The starting design is an 85-residue minibinder for a SAM-dependent methyltransferase from Cyanobacteriota.

Target: MELQIDSNILFRCAYTPSRLIQNQKMNQPTPSSTPLHTQNPLGRFSNRAKDYAHYRPSYPSEAIDCILDGMRSPAEFVVADVGAGTGISARLMAERGVHVWAIEPNAAMRNAATPHPLIEFCDATAEKTHLLDQSVDVVLCCQSFHWFNKPVALEEFHRILKPSGRVALMWNDRNLDDPFTQAYSEIISQAAERQIFDQGDRKSGSVLKHSPLFTNYRTHTLFHTHKLDLTGLLGLALSSSYIPKTGTAYEQLMHDLETLHHQWSQTSPNGTVSLAYQVNLHLADRTHSALA

Starting binder: MSEKVRVEVDVDEKGRLRMTVFKGDRELEVIFDFDKNEVYVDGELVKFEELLEMIKEFLGAESVVLMLMKNGDKYIVKLVVRGKS

A model of the two together, with the target as the first chain:
């Protein structure tokens, strides 16, 4: 006689034993204890920010397939998305049915994320995730690895990965070989000059490639486009913190983008333009070496 | 009919996180020692992947996910189980 579980069992507990255990045992499955007064007082503008976020580039499904290669069942697969921000890449993973730790130390980023039942946001860093040893299948860094203390982060990634697990580093950059994308990027660069923030752009897999903690280092280069109407192009530009939001510089930027969009959308039946992107994906497998 | 499943989380007398999974009159006790990076099932030391298979077998489940985080004295415990069809 087979016993069957007719529904998914979801047990979730945020637990703190420093109080009376009887009162805290089997707490509610939601971490809804977040005080209402910590909500962004600009909540009305969150809807407008969501509208602008619809125009941000996504990742091609082929990149997600590479990250999840060899997955037998999404229902048993756990990804640690490190530097998750507002959860864009975590949501792409969750949409494939996998479970996600979204590691993000910035509370404003975590609070701006749309909740998803497969995503758990965690106030932690790449260097100290607070996750259990050998408990995740993939560590994913999207647009984030270059910010970390890389040797320390790779040690932490190795610790939390299952023996068969892997690290995936992904950058999605505008492809300046495309003439429209080059023109757009020049306009953005000129507009950002007074507020230029130079990040020191070491978007490189070199530390992963040469780490003794990982093996089978491999890369994928993927090309994709992001189609935008005028509203989308303007919204994308304004989503950057380095872009002027008021004044003469803002008005000039809006005019330049409107002119650019008009010039380049003339051959499109839907009044759209296409930004070209290049995804650089770096993969390496956790070493199986036991130094028993 | 399906047997009722219940999960309890507390700490033992050594301050280790304990998760107890009940199915009908049976129970499976899991102890997580974060200081030693050890997991015990009914007192037996196991690897995390062995733990998942033991929970899966105990529940008669198709799939099991356990997500566990410890930050200081705060824990997140998430157990997701899908039944066989």
């Amino acid at each position: 006689m087979e016993l069957q579980i007719d529904s998914n069992i979801l047990f979730r507990c945020a637990y703190t034993p420093s109080r009376l255990i009887q009162n805290q045992k089997m707490n509610q499955p939601t971490p809804s204890s977040t005080p209402l007064h910590t909500q962004n007082p600009l909540g009305r503008f969150s809807n407008r920010a969501k509208d602008y976020a619809h125009y941000r580039p996504s990742y091609p499904s082929e990149a997600i397939d590479c990250i999840l290669d060899g997955m037998r069942s999404p229902a048993e697969f756990v990804v640690a998305d490190v530097g998750a921000g507002t959860g864009i890449s975590a949501r792409l993973m969750a949409e494939r049915g996998v479970h996600v730790w979204a590691i993000e130390p910035n509370a404003a980023m975590r609070n701006a994320a749309t909740p998803h039942p497969l995503i758990e946001f965690c106030d932690a860093t790449a260097e100290k995730t607070h996750l259990l040893d050998q408990s995740v299948d993939v560590v994913l860094c999207c647009q984030s690895f270059h910010w970390f203390n890389k040797p320390v982060a790779l040690e932490e990634f190795h610790r939390i990965l299952k023996p068969s697990g892997r690290v995936a580093l992904m950058w999605n950059d505008r492809n300046l070989d495309d003439p429209f994308t080059q023109a757009y990027s020049e306009i953005i660069s000129q507009a950002a000059e007074r507020q230029i923030f130079d990040q020191g752009d070491r978007k490189s897999g070199s530390v992963l490639k040469h780490s003794p903690l990982f093996t089978n280092y491999r890369t994928h280069t993927l090309f994709h486009t992001h189609k935008l109407d005028l509203t989308g192009l303007l919204g994308l530009a304004l989503s950057s913190s380095y872009i002027p939001k008021t004044g003469t510089a803002y008005e000039q930027l809006m005019h330049d983008l409107e002119t650019l969009h008009h010039q380049w959308s003339q051959t499109s039946p839907n009044g759209t333009v296409s930004l070209a992107y290049q995804v650089n994906l770096h993969l390496a497998d956790r070493t199986h070496s036991a130094l028993a | 009919m399906s047997e009722k499943v219940r999960v309890e989380v507390d700490v033992d007398e050594k301050g280790r996180l304990r998760m107890t999974v009940f199915k009908g009159d049976r129970e499976l006790e899991v102890i997580f020692d974060f200081d030693k990076n050890e997991v015990y099932v009914d007192g037996e030391l196991v690897k995390f992947e062995e733990l998942l298979e033991m929970i899966k077998e105990f529940l008669g489940a198709e799939s099991v996910v356990l997500m566990l985080m410890k930050n200081g004295d705060k824990y997140i415990v998430k157990l997701v189980v899908r039944g066989k069809s």

The binder's sixth strand pairs with the target backbone at I9, F11, C13 and Y15. Its fifth strand crosses target E76, H99 and W101, while binder F32, F34, F48 and L68 gather around L132 in a target loop.

All structures are computed, and each substitution's effect is inferred from a prediction, not measured. Every variant is compared with its parent, the best design so far.

Problem. What does N71->E + K74->E, in the binder's fifth and sixth strands, do?

Solution. The variant is predicted to bind worse. N71 rests against target H130, whereas E71 brings a negative charge near target D123, which may repel it. Position 74 only grazes the target with either side chain. The individual effects cannot be separated, and neither substitution is kept.

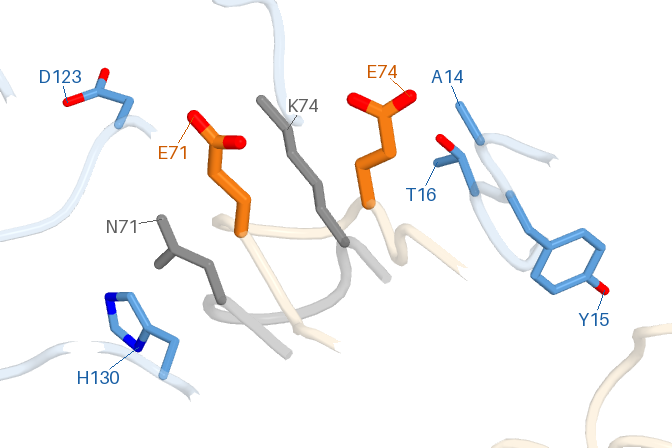
N71->E + K74->E near target Y15, D123 and H130, with old side chains gray, new ones orange and target residues blue. Only one of the repeated predictions is pictured each time, with dashes for its possible hydrogen bonds; a bond that most other predictions lack is treated as absent in the text.

Problem. How does K70->E + V81->I, in the same strands, fare?

Solution. It is predicted to weaken binding and is dropped. Position 70 keeps its backbone hydrogen bond to target H130 and adds another. I81 still pairs with target I9 but loses the valine's packing against it. That loss or the charge reversal could matter, though the contacts give no clear explanation.

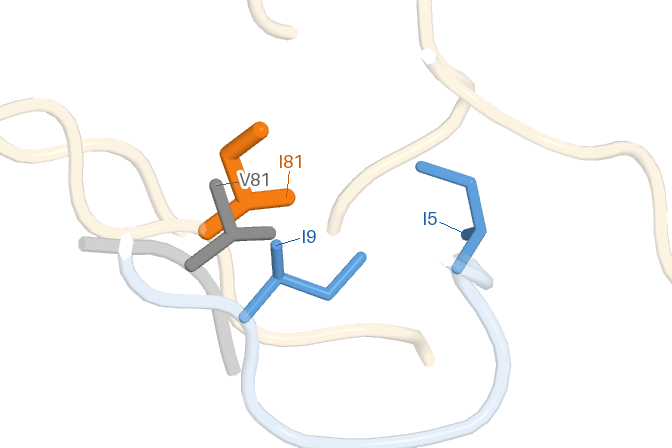
V81->I beside target I5 and I9.

Problem. What follows from S2->N, in the binder's N-terminal loop?

Solution. Predicted binding is essentially unchanged, so the parent stays. The serine's hydrogen bond to target D6 disappears, while binder K4 meets target Q4 and binder G83 forms a backbone hydrogen bond with target S7. These peripheral contacts seem interchangeable.

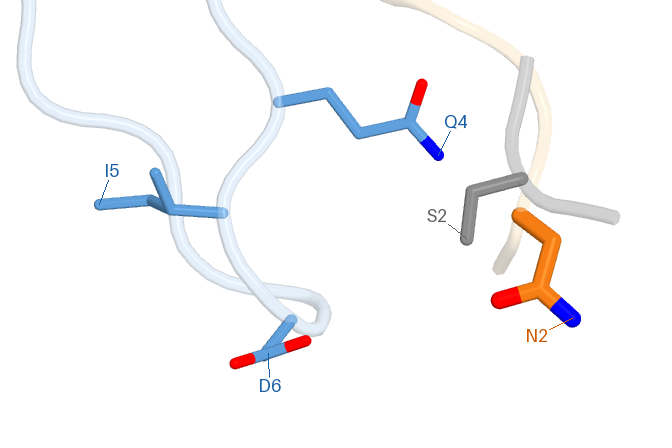
S2->N near target Q4, I5 and D6.

Problem. Consider K78->H + G83->Y, in the sixth strand and the loop after it. What happens?

Solution. The pair is predicted to destabilize the complex and is set aside. K78 lies against target L10, hydrogen-bonds to the backbone of target P117 and forms a salt bridge with target E120. Histidine, shorter and mostly neutral, keeps only the L10 contact. Y83 gains contacts with target S7 and I9, so the missing lysine is the likelier cause.

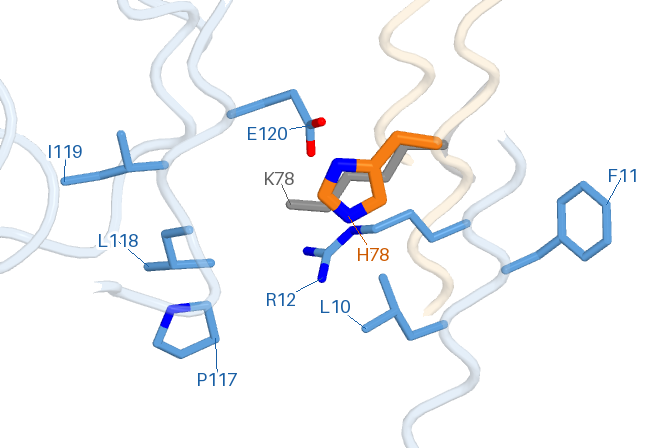
K78->H among target L10, P117 and E120.

Problem. What is the effect of F32->W + V80->R, in the third and sixth strands?

Solution. Predicted binding is impaired, and the parent stands. W32 still touches target L132 and R80 still touches target H99, but neighboring binder residues V81 and R82 lose their packing against target I9 and A75. The larger side chains may unsettle the end of the strand, although neither is tested alone.

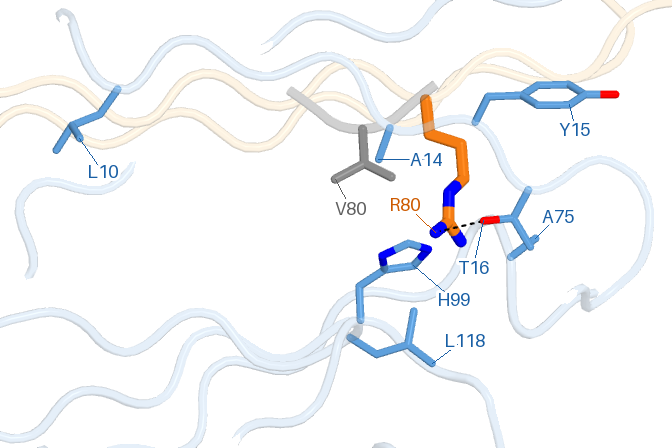
V80->R near target L10, A75 and H99.

Problem. How does I76->S + L79->V, both in the sixth strand, compare?

Solution. It is predicted to bind about as well as the parent and is not adopted. S76 gives up the isoleucine's contact with target W101. V79 keeps the backbone pairing with target F11 and now also leans on that residue. Binder E49 reaches target K162, while some packing against target Y15 and P17 is lost. Gains and losses may cancel.

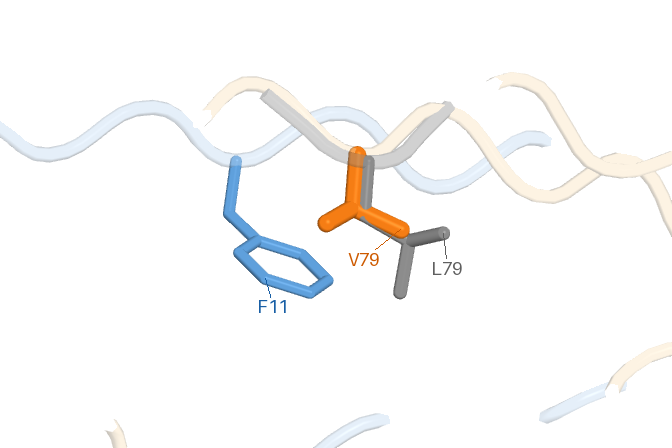
L79->V beside target F11.

Problem. What comes of E8->W + V64->Y, in the first and fifth strands?

Solution. The prediction is weaker binding, so both are discarded. Neither original residue does more than brush the target, and neither aromatic ring finds a firm partner. Meanwhile, the salt bridge from binder K56 to target E76 disappears, as does binder M67's contact with target E120. The added bulk may disturb nearby interactions.

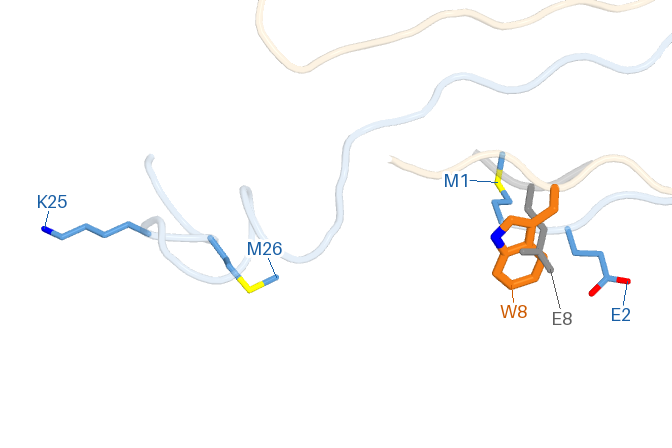
E8->W with target M1, E2, K25 and M26.

Problem. And V11->N + M69->I, again in the first and fifth strands?

Solution. This variant is predicted to bind worse and is not kept. N11 retains the valine's contact with target P17 and adds a hydrogen bond to target Y15. I69 touches the same target residues as methionine: W101, C122, H130 and L131. Apart from binder I76 leaving target W101, the contacts offer little explanation.

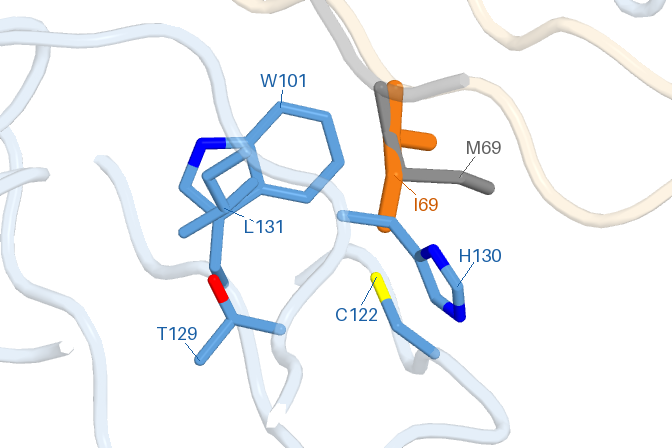
M69->I among target W101, C122, H130 and L131.

Problem. What does L68->E do in the fifth strand?

Solution. It is predicted to destabilize the complex severely and is rejected. L68 belongs to the nonpolar cluster around target L132. The variant cannot be placed reliably on the target, so its contacts are unknown, but burying a carboxylate in that cluster would probably be costly.

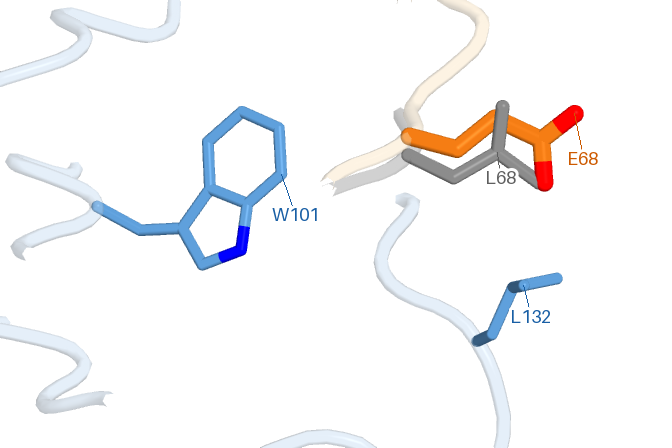
L68->E near target W101 and L132.

Problem. How does the sixth strand respond to K78->D?

Solution. The substitution is predicted to impair binding, leaving the parent in place. Aspartate makes a salt bridge with target R12, but loses the lysine's bonds to target P117 and E120 and puts a negative charge near the latter. A new salt bridge apparently cannot make up for the long, positive side chain.

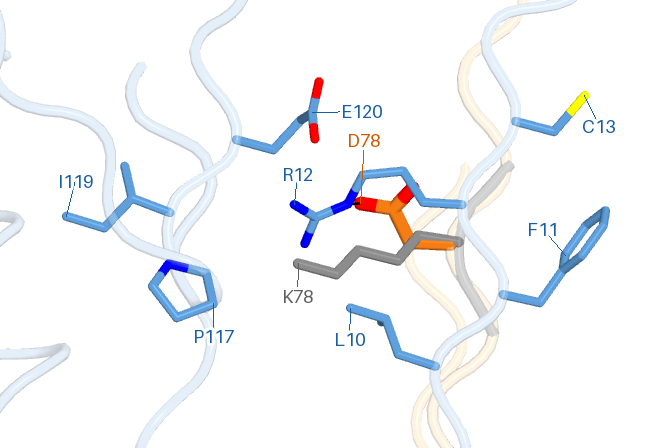
K78->D with target R12, P117 and E120.

Problem. What about N71->G + K78->F, in the fifth and sixth strands?

Solution. Binding is predicted to be far worse, with no trustworthy arrangement of the complex, and the pair is dropped. Glycine removes the side chain that met target H130, and phenylalanine cannot supply the lysine's bonds to target P117 and E120. This fits the other results at position 78, though glycine may share the blame.

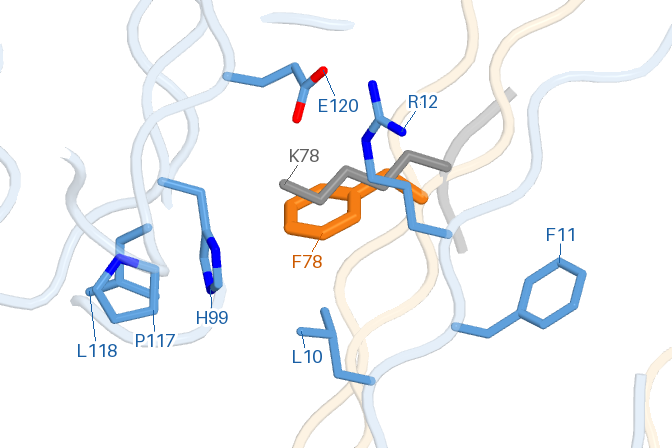
K78->F near target L10, P117 and E120.

Problem. What results from I76->K + V77->L, neighbors in the sixth strand?

Solution. The pair is predicted to strengthen binding, and this variant becomes the parent. K76 exchanges the isoleucine's packing against target W101 for a hydrogen bond to the backbone of target F121. L77 keeps no consistent hold where valine met target F11 and C13. The binder resettles, bringing its E49 against target K162 and losing contacts at target Y15 and P17. Lysine's reach may help, but neither substitution can be credited alone.

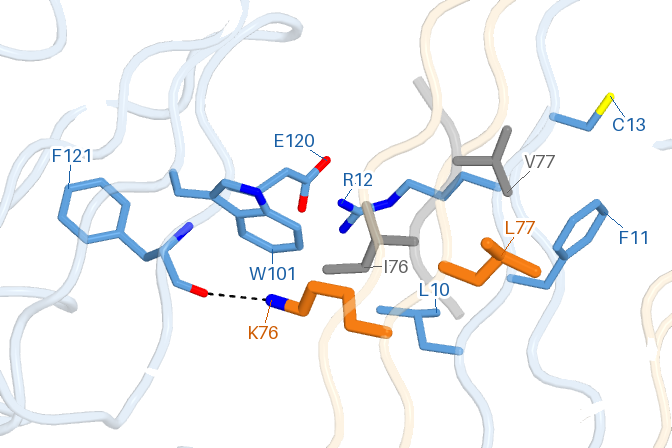
I76->K + V77->L near target F11, C13, W101 and F121.

Problem. What does M67->E + L77->F, in the fifth and sixth strands, do to this parent?

Solution. It is predicted to weaken binding greatly and is discarded; no dependable binding geometry emerges. M67 spans target H99, W101 and E120, so glutamate would replace a flexible nonpolar chain with a charge beside another acid. That is a plausible cause, but the bulkier F77 could contribute.

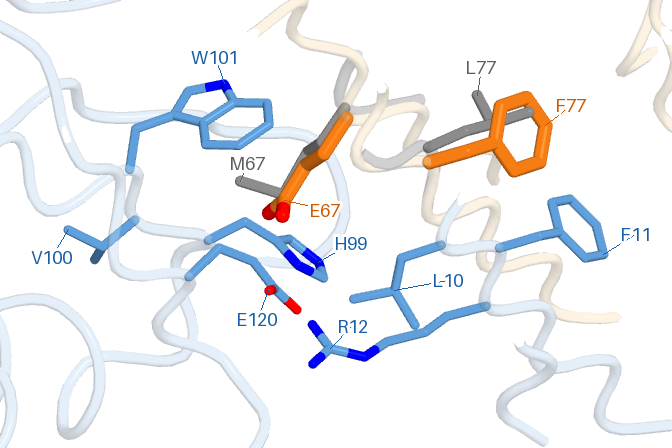
M67->E + L77->F, with the variant laid onto the parent's pose, near target F11, H99, W101 and E120.

Problem. What is the outcome of E49->S, in the binder's helix?

Solution. A large loss of binding is predicted, so glutamate stays. E49 lies against target K162, whereas the short serine makes no lasting contact, and the binder changes position. Glutamate's length and opposite charge may help hold this edge, although no salt bridge is seen and the lost contact hardly explains so large an effect.

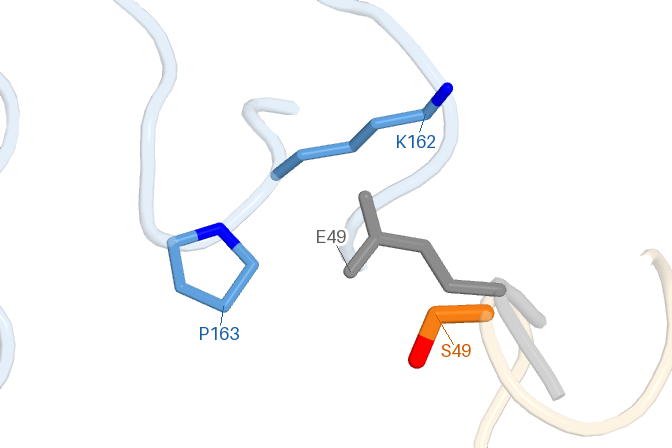
E49->S near target K162 and P163.

Problem. How does L68->P fare in the fifth strand?

Solution. Proline is predicted to stabilize the complex and is carried forward. Like leucine, it sits against target L132. The binder moves, gaining a hydrogen bond from its N37 to target R159, while its K70 and N71 lose their contacts with target H130. Unlike glutamate, proline keeps the site nonpolar, and its ring may hold the backbone in a favorable shape.

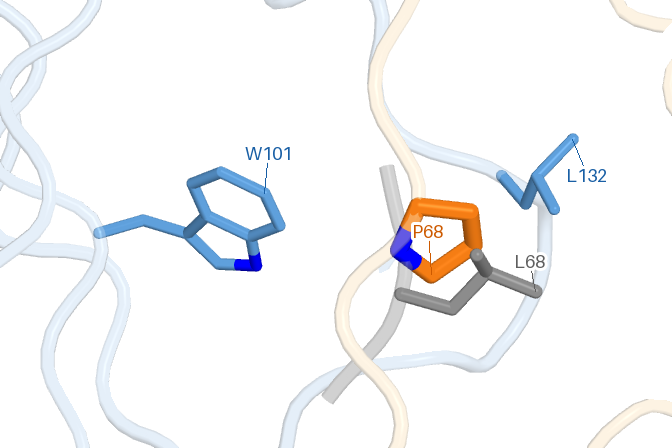
L68->P near target W101 and L132.

Problem. What does D10->S + N37->S, in the first and fourth strands, bring?

Solution. The variant is predicted to bind better and becomes the parent. S37 gives up the asparagine's hydrogen bond to target R159 but bonds to both the backbone and side chain of target D133. The binder adjusts again, and its N71 returns to target H130. Position 10 stays clear of the target, so the small hydroxyl at 37 is the likelier contributor, though it is not tested alone.

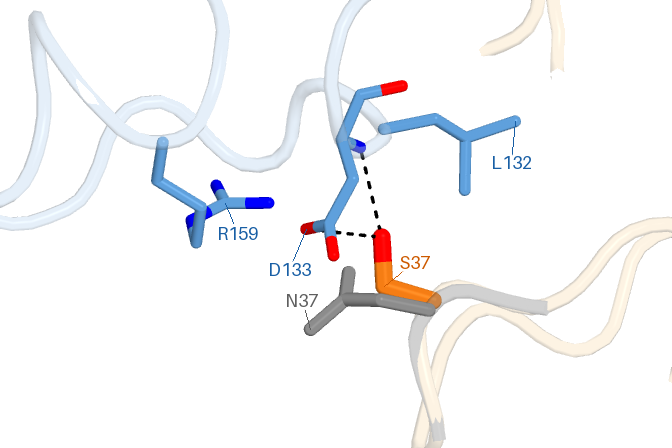
N37->S near target L132, D133 and R159, with the old binder laid onto the new pose.

Problem. What happens with D33->N + E62->R, in the third and fifth strands?

Solution. Predicted binding hardly changes, and the parent is retained. D33 only skims target L132, and N33 has no regular partner. Position 62 remains at the fringe of target E76 despite the charge reversal. Both positions are probably too peripheral for these substitutions to matter.

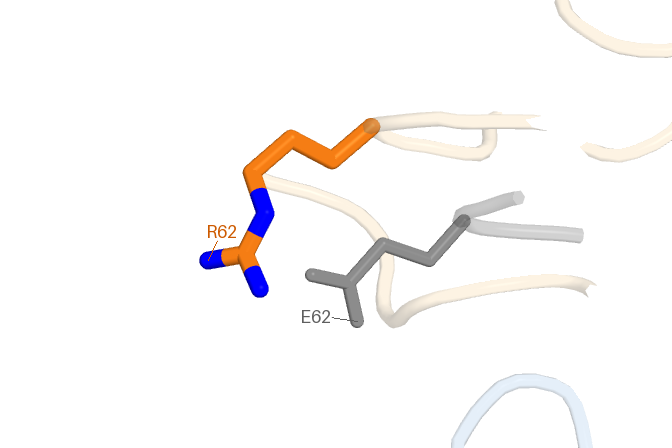
E62->R, with no target residue close enough to be drawn.

The best design overall carries D10->S + N37->S + L68->P + I76->K + V77->L. It is predicted to bind far better than the start, with a confidently modelled interface.

Final binder: MSEKVRVEVSVDEKGRLRMTVFKGDRELEVIFDFDKSEVYVDGELVKFEELLEMIKEFLGAESVVLMPMKNGDKYKLKLVVRGKS

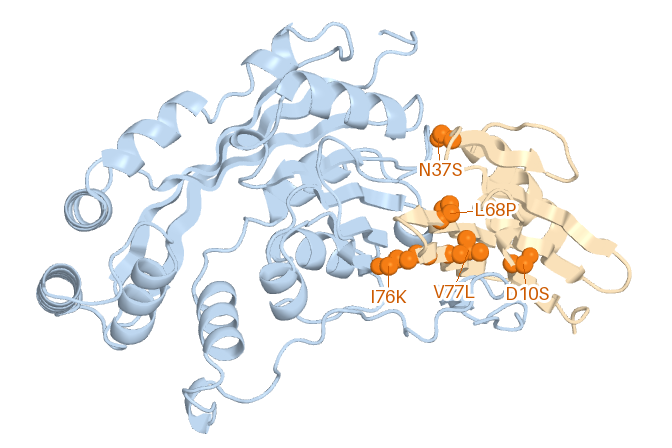
The final complex, with the target pale blue, the binder pale orange and side chains that differ from the start as orange spheres.

The predictions favor a binder that pairs its sixth strand with target F11 and C13 and covers the neighboring surface with nonpolar side chains. In the final model, binder M67 and M69 flank target W101, binder V65 and V80 meet target H99, and binder F32, F34, F48 and P68 surround target L132. Position 68 does best with proline among the residues tried.

Around this core, the predictions favor well-placed polar groups: lysine at binder position 78 reaching the backbone of target P117, and glutamate at 49 against target K162. Binder K76 near target F121 and binder S37 at target D133 also belong to the preferred design, though each arrived with a second substitution. Binder N71 bonds to target D123 and H130, and binder K56 pairs with target E76.

The clearest things to avoid are an acid at binder position 68 or 78 and shortening E49 to serine. Evidence from paired substitutions also cautions against acids at 67 and 71, near target E120 and D123, and against added bulk at 8, 32, 64 and 80.